Mutations in a minibinder against a Croceibacter sorting domain protein

The target is a secretion system C-terminal sorting domain-containing protein from Croceibacter, possibly represented here by one domain.

Target sequence: MKKYLLILLVFAAFQISAQTTYTIQWNTSVGDNASLTVELGDTVEWDWNGGFHDVVSDAGSQQSFQSQQTSDSDFVFSVLFDELGTNDYRCTIHPSSMNGTITVVETLSTQDKFRLNLNSYPNPVQDELTITSLLKISKIEVFSMLGKKVLTTQAGSVNMTNIKMGGLQNGLYFVNVTSESGETSVLRVMKK

Starting minibinder sequence: DEELEREFQRLFRAYMEFFERMEEAARQDPDGRRGRAFDETDRLFQRRMQRLIRRMEEEERRQ

Computed backbone of the complex, before any changes:
Amino acid sequence: MKKYLLILLVFAAFQISAQTTYTIQWNTSVGDNASLTVELGDTVEWDWNGGFHDVVSDAGSQQSFQSQQTSDSDFVFSVLFDELGTNDYRCTIHPSSMNGTITVVETLSTQDKFRLNLNSYPNPVQDELTITSLLKISKIEVFSMLGKKVLTTQAGSVNMTNIKMGGLQNGLYFVNVTSESGETSVLRVMKK
Amino acid sequence: DEELEREFQRLFRAYMEFFERMEEAARQDPDGRRGRAFDETDRLFQRRMQRLIRRMEEEERRQ
């Protein structure tokens, strides 16, 4: 009994390396969202949503990739990353505002994928906070600095959702986000 | 229950101080390379906060 359980755990570990596709919304406001840490064999997609752009690897990148230049807002450029290391890249039209690094590592836990690719904006927020996530969101809980849960929202299996914060007092909040698969991570948000 | 809230408040303050130092360090390192050491510390705060939130939720259900 115990020896077969050990064998099953080893086989399950090998199957954890299934490929993931990450999506970057590619525009001049991309900021920190242009940089990701991914596993060997993962794919990154750049999704145009306005403006004339390209995606071009820098000379020191581990992999070489280059998209066409286009303003087609439906255009998606995809790169499979199958070499360990760092890949600096940019838009050659907007290099100072549209640049980032794709770091390829051998393994990431699902928890680290969630934590490292969870974002919210604006910060500070007045009325509505937007949360973006690699994993499908299940639940969002907002805690005051005193430890009171002041909001709870169930999300309907989405990678992006909005939270209405306009009724909260100004101050600092922890926003706890739970994925559908049970990963959790806390964001720091200033309400103003 | 009251002890859990105090623990939350202490952890909240410690994390805010860490985050302020992290932001200051990032401004002084224009290469932007820096976040790995701070990422490890952030991971530790996240784990502590997650365990504490679970304990608070479990205590709430038992009430």

All structures and effects described here are model predictions, and none has been tested by experiment.

The first candidate carries p.Phe19Gln/p.Asp42Glu. In the parent sequence, Phe19 on the binder's first helix rests against target Arg188, and Asp42 on the second helix forms a salt bridge with target Arg115. The candidate is predicted to bind far worse. No reliable complex emerges, so its contacts are unknown. Losing a flat ring beside the arginine or lengthening the acidic side chain could each be responsible.

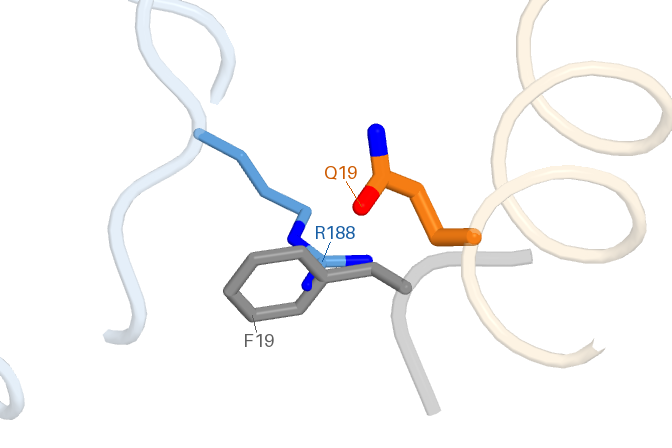
The p.Phe19Gln site beside target Arg188, with the old side chain in gray, the new one in orange and target residues in blue. In every panel, a dashed line is a polar contact in that particular model; only those that persist from model to model count as bonds in the text.

The next candidate, p.Phe19His/p.Asp42Glu, alters the same binder contacts with target Arg188 and Arg115. It scores far below the parent sequence, again without a dependable binding position. Histidine keeps a ring, but a smaller, more polar one. Because both candidates contain Glu42, the cause could lie at either position.

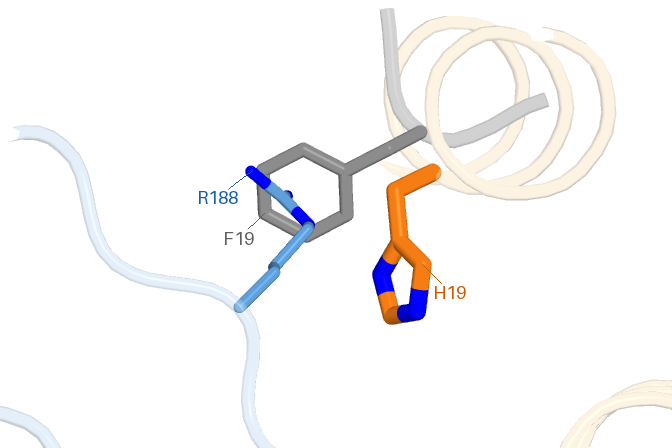
The p.Phe19His site with target Arg188.

In p.Phe19Tyr/p.Glu57Asn, the ring beside target Arg188 changes along with binder Glu57, a second-helix residue that pairs with target Lys149 but lies near the like charge of target Glu141. This combination is predicted to strengthen binding greatly and becomes the parent sequence. Tyr19 keeps the contact with Arg188, Asn57 hydrogen bonds to both Glu141 and Lys149, and binder Glu60 gains a salt bridge to Lys149. A neutral amide plausibly suits this mixed-charge patch by engaging both residues without repulsion, although its contribution cannot be separated from that of the tyrosine.

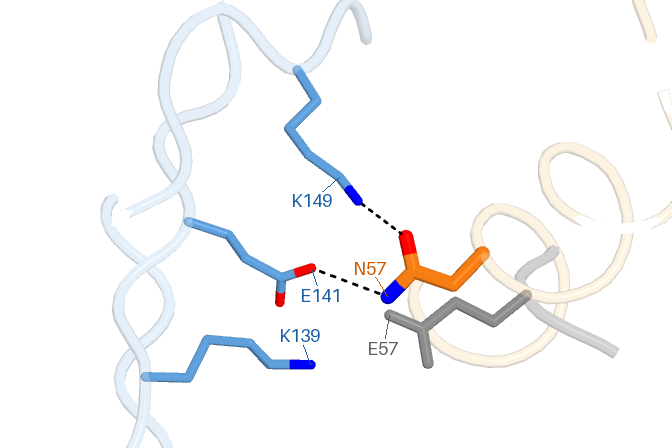
The p.Glu57Asn site with target Lys139, Glu141 and Lys149.

The mutation p.Ala37Glu affects a second-helix position with no lasting target contact. Predicted binding is essentially unchanged, and the parent sequence stays. Glu37 also remains clear of the target, which probably explains why the added charge matters little.

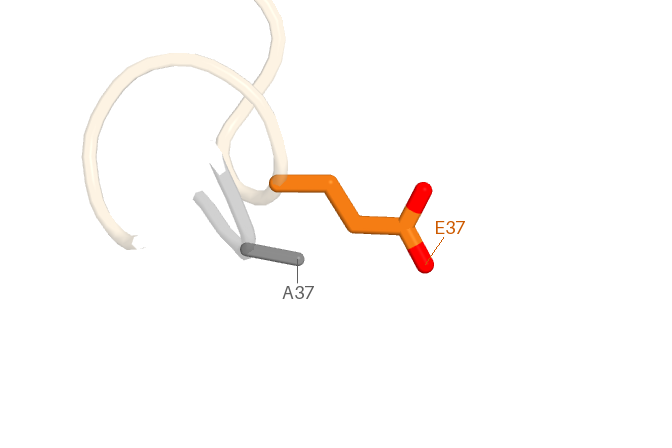
The p.Ala37Glu site, with no target residue near enough to be drawn.

With p.Glu5Lys, the charge is reversed at a first-helix residue that only grazes target Leu146. The candidate scores about level with the parent sequence and is not adopted. Lys5 makes the same marginal contact, suggesting little charge preference at this edge of the interface.

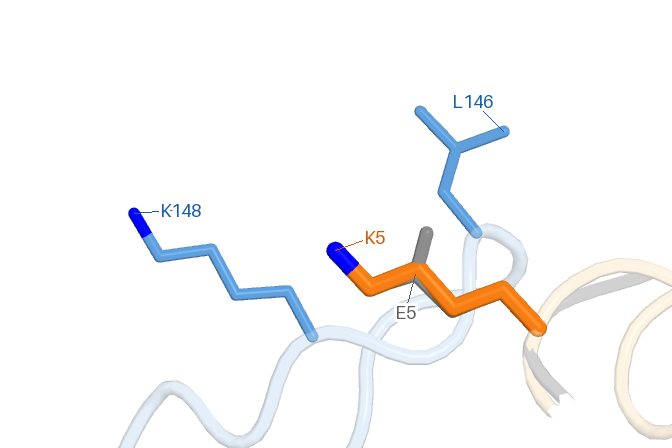
The p.Glu5Lys site with target Leu146 and Lys148.

The candidate p.Phe18Trp enlarges a first-helix aromatic residue that has no consistent contact with the target. It is predicted to bind better and becomes the parent sequence. Trp18 does not engage the target either, but other contacts shift. Target Arg188 gains a hydrogen bond from binder Tyr15 and a salt bridge from Asp42 while losing its bridge to Glu23. Binder Phe8 loses contact with target Phe174, and binder Gln46 no longer presses against target Ser185. The effect appears indirect, perhaps arising from altered packing within the binder.

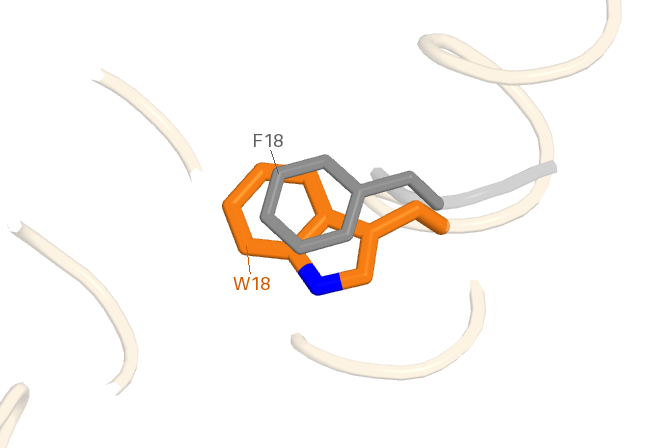
The p.Phe18Trp site, with no target residue within drawing range.

The pair p.Phe8Tyr/p.Arg43Lys changes both helices. Binder Phe8 lies against target Phe143 and Gly147, while binder Arg43 forms a salt bridge with target Asp112 and leans on target Arg115 despite their shared charge. The pair is expected to hurt binding severely, and it yields no trustworthy complex. A hydroxyl may fit poorly in the close, largely nonpolar space around position 8, or lysine may fail to replace arginine's broad, flat head group. Neither explanation is tested alone.

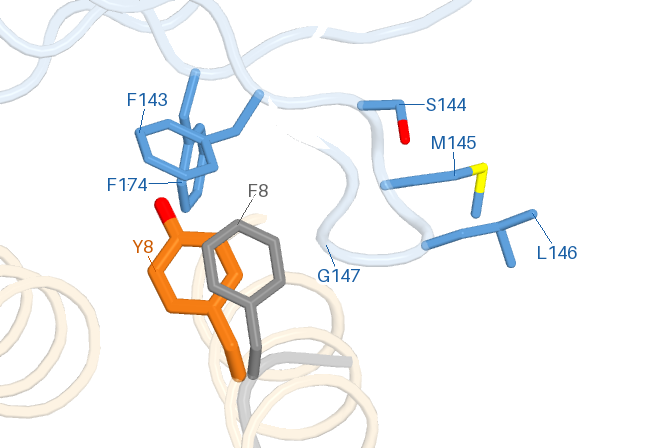
The p.Phe8Tyr variant laid onto the earlier design's pose, with target Phe143, Ser144, Met145, Leu146, Gly147 and Phe174.

In p.Met56Ala, a second-helix methionine that covers target Gly147 is cut back to a methyl group. This single mutation is predicted to weaken binding sharply. Ala56 only brushes target Phe143 and Gly147. Binder Phe8 loses target Phe143, Gln9 loses its hydrogen bond to the Leu146 backbone, and Phe12 loses Tyr173. New contacts from binder Phe8 to target Leu146 and from Met49 to Val186 evidently do not compensate. The long methionine probably both fills the space over the glycine and helps seat the first helix.

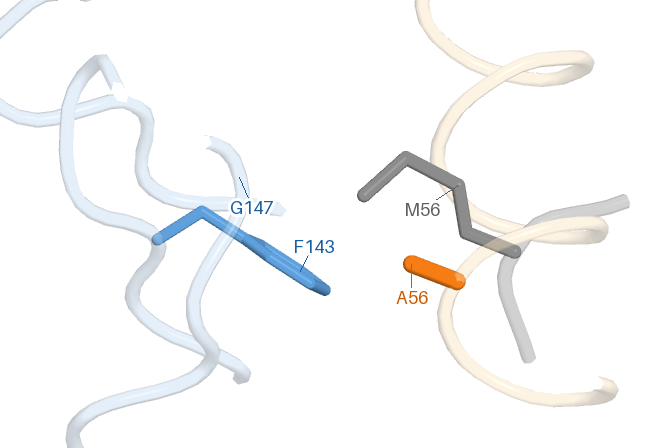
The p.Met56Ala site with target Phe143 and Gly147.

The mutation p.Met16Leu replaces a first-helix residue that contacts target Leu172, Phe174 and Arg188. The candidate scores far below the parent sequence. Leu16 still meets Leu172 and Arg188 but no longer reaches Phe174, and Arg188 loses its interactions with binder Tyr15 and Asp42. Hydrophobicity alone thus seems insufficient. The longer, unbranched methionine may be needed to reach the ring while leaving the arginine in place for its other partners.

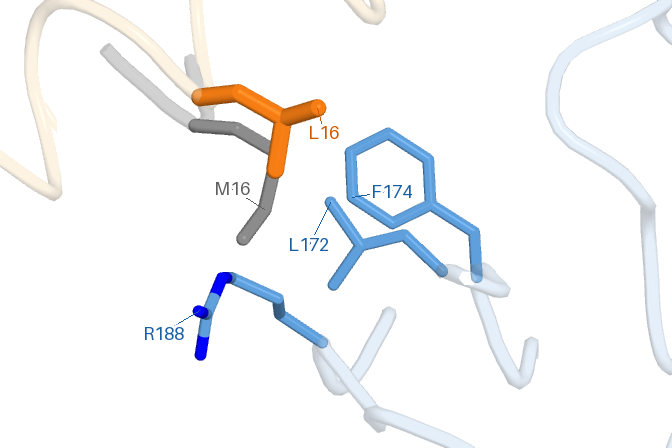
The p.Met16Leu site with target Leu172, Phe174 and Arg188.

The candidate p.Tyr15Val/p.Asp39Ser shortens binder Tyr15, which lies against target Phe174 and Arg188 and hydrogen bonds to the latter. It also removes the charge of binder Asp39, a salt-bridge partner of target Arg115. Binding is predicted to be much worse. Neither new residue holds a contact with the target, and the links from binder Gln9 to the target Leu146 backbone and from Phe12 to Tyr173 disappear. Binder Phe8 picks up target Phe174, and Phe45 picks up Val186 and Arg188, but these apparently cannot replace what is lost. Either mutation could account for the decline.

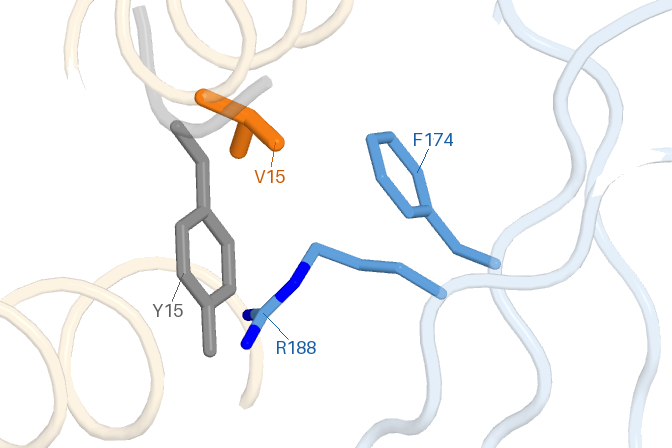
The p.Tyr15Val site with target Phe174 and Arg188.

In p.Gln50Ala/p.Asn57Lys, two second-helix amides are replaced. Binder Gln50 touches and hydrogen bonds to target Thr184, and Asn57 bridges target Glu141 and Lys149. These mutations are expected to hurt greatly, and the binder cannot be placed with confidence. Alanine has no side-chain hydrogen-bonding group, while lysine would bring a positive charge close to Lys149. Both are plausible liabilities, but their shares are unknown.

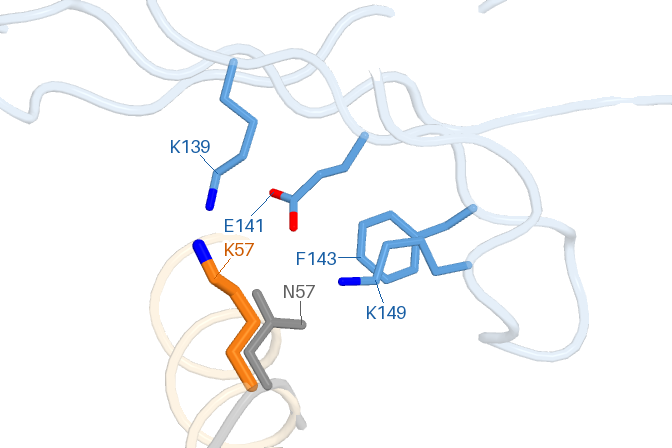
The p.Asn57Lys site with target Lys139, Glu141, Phe143 and Lys149.

The pair p.Met49Ile/p.Leu52Val introduces β-branched residues into the second helix. Binder Met49 contacts target Phe174, whereas Leu52 has no regular target partner. The candidate is predicted to bind better and becomes the parent sequence. Ile49 touches both Phe174 and Val186, and Val52 stays off the target. Binder Phe8 regains Phe174, and Tyr19 adds a hydrogen bond to target Arg188, which loses its salt bridge with Asp42. Isoleucine may fit this nonpolar strand surface more closely, though an indirect contribution from Val52 remains possible.

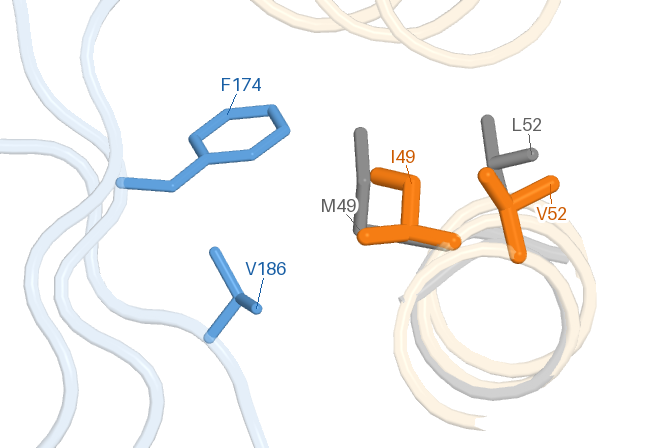
The p.Met49Ile/p.Leu52Val sites with target Phe174 and Val186.

With p.Phe8Leu/p.Arg43Glu, the binder gives up a ring that now contacts target Phe143, Gly147 and Phe174, along with the arginine that pairs with target Asp112 beside Arg115. This candidate scores below the parent sequence. Leu8 keeps Phe143 and Gly147 but misses Phe174. Glu43 forms a salt bridge with Arg115 but sits near the like charge of Asp112. Binder Phe12 trades target Leu172 and Tyr173 for Phe143 and Gly147, Glu5 meets Gly147, and Gln9 loses its hydrogen bond to the target backbone. The first helix seems to settle differently, but the charge reversal may also contribute.

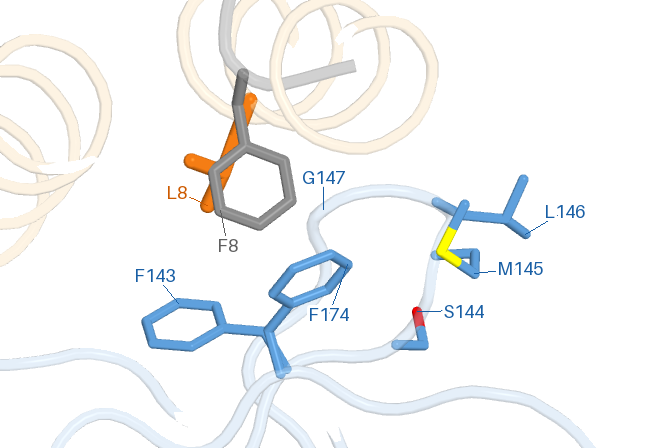
The p.Phe8Leu site with target Phe143, Ser144, Met145, Leu146, Gly147 and Phe174.

The candidate p.Arg34Glu/p.Gly35Ala alters the loop between the binder's helices, where neither residue maintains a target contact. It is predicted to bind about as well as the parent sequence, which is retained. The new residues also stay away from the target, consistent with tolerance at these positions.

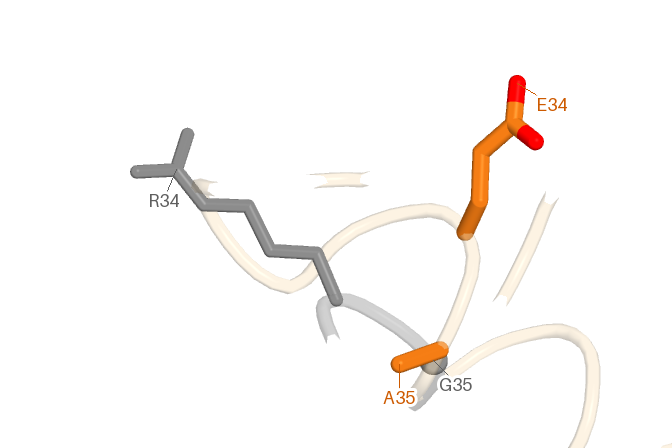
The p.Arg34Glu/p.Gly35Ala sites, with the old binder laid onto the new pose and no target residue close enough to be drawn.

In p.Glu5Lys/p.Arg34Glu, two charges are reversed at binder positions that have no persistent target contact in the current parent sequence. The pair is expected neither to help nor to hurt appreciably and is not kept. Lys5 just skims target Leu146 and Glu34 has no partner, so both charges probably remain peripheral.

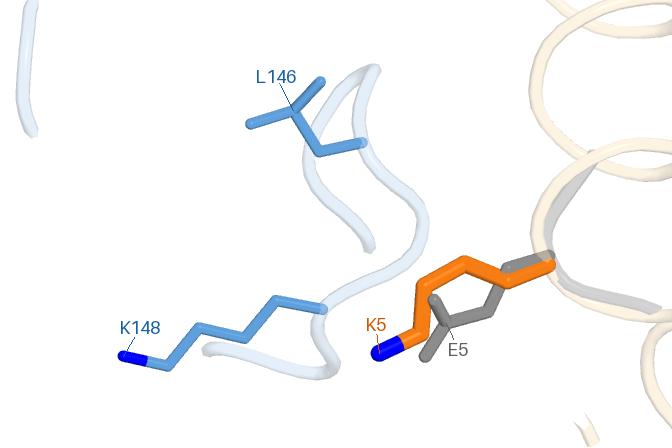
The p.Glu5Lys site alongside target Leu146 and Lys148.

The best design overall carries p.Phe18Trp/p.Phe19Tyr/p.Met49Ile/p.Leu52Val/p.Glu57Asn. It is predicted to bind far better than the starting minibinder, with a confidently modelled interface.

Final sequence: DEELEREFQRLFRAYMEWYERMEEAARQDPDGRRGRAFDETDRLFQRRIQRVIRRMNEEERRQ

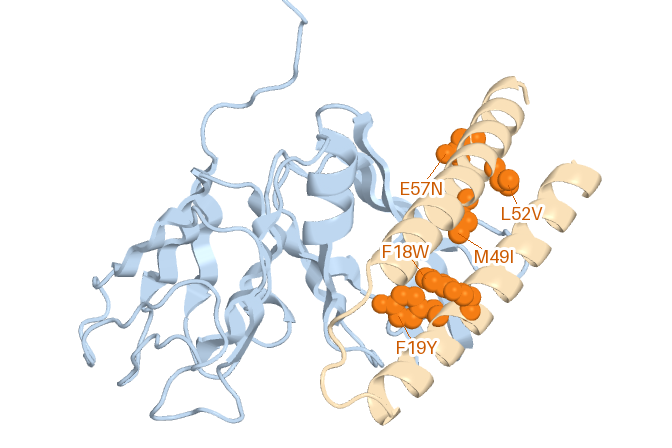
The whole final complex, with the target in pale blue, the binder in pale orange and side chains that differ from the start as orange spheres.

The predictions favor a binder that covers the target's nonpolar surface around Phe143, Gly147, Leu172, Phe174 and Val186 with well-fitted hydrophobic side chains. Binder Phe8, Phe12, Met16, Ile49, Ile53 and Met56 provide this cover, with single mutations supporting the long methionines at 16 and 56 most directly. Target Arg188 is met by Tyr15 and Tyr19, whose rings supply packing and whose hydroxyls can hydrogen bond. Trp18 is favored even though it lies off the interface.

Around this core, the modelled interface uses neutral amides: binder Gln9 at the target Leu146 backbone, Gln46 at Ser185 and the Val186 backbone, Gln50 at Asn176 and Thr184, and Asn57 between Glu141 and Lys149. Complementary charges complete it, with binder Asp39 and Asp42 at target Arg115, Arg43 at Asp112, Glu60 at Lys149 and Arg33 at Asp88. Binder positions 5, 34, 35 and 37 tolerate the substitutions tried. The predictions argue against leucine at 16 and alanine at 56. Less certainly, since these mutations occur only in pairs, they also disfavor replacing Phe8 or Arg43, shrinking the aromatic residues at 15 and 19, altering the aspartates facing Arg115, removing the amide at 50, or placing a charge at 57.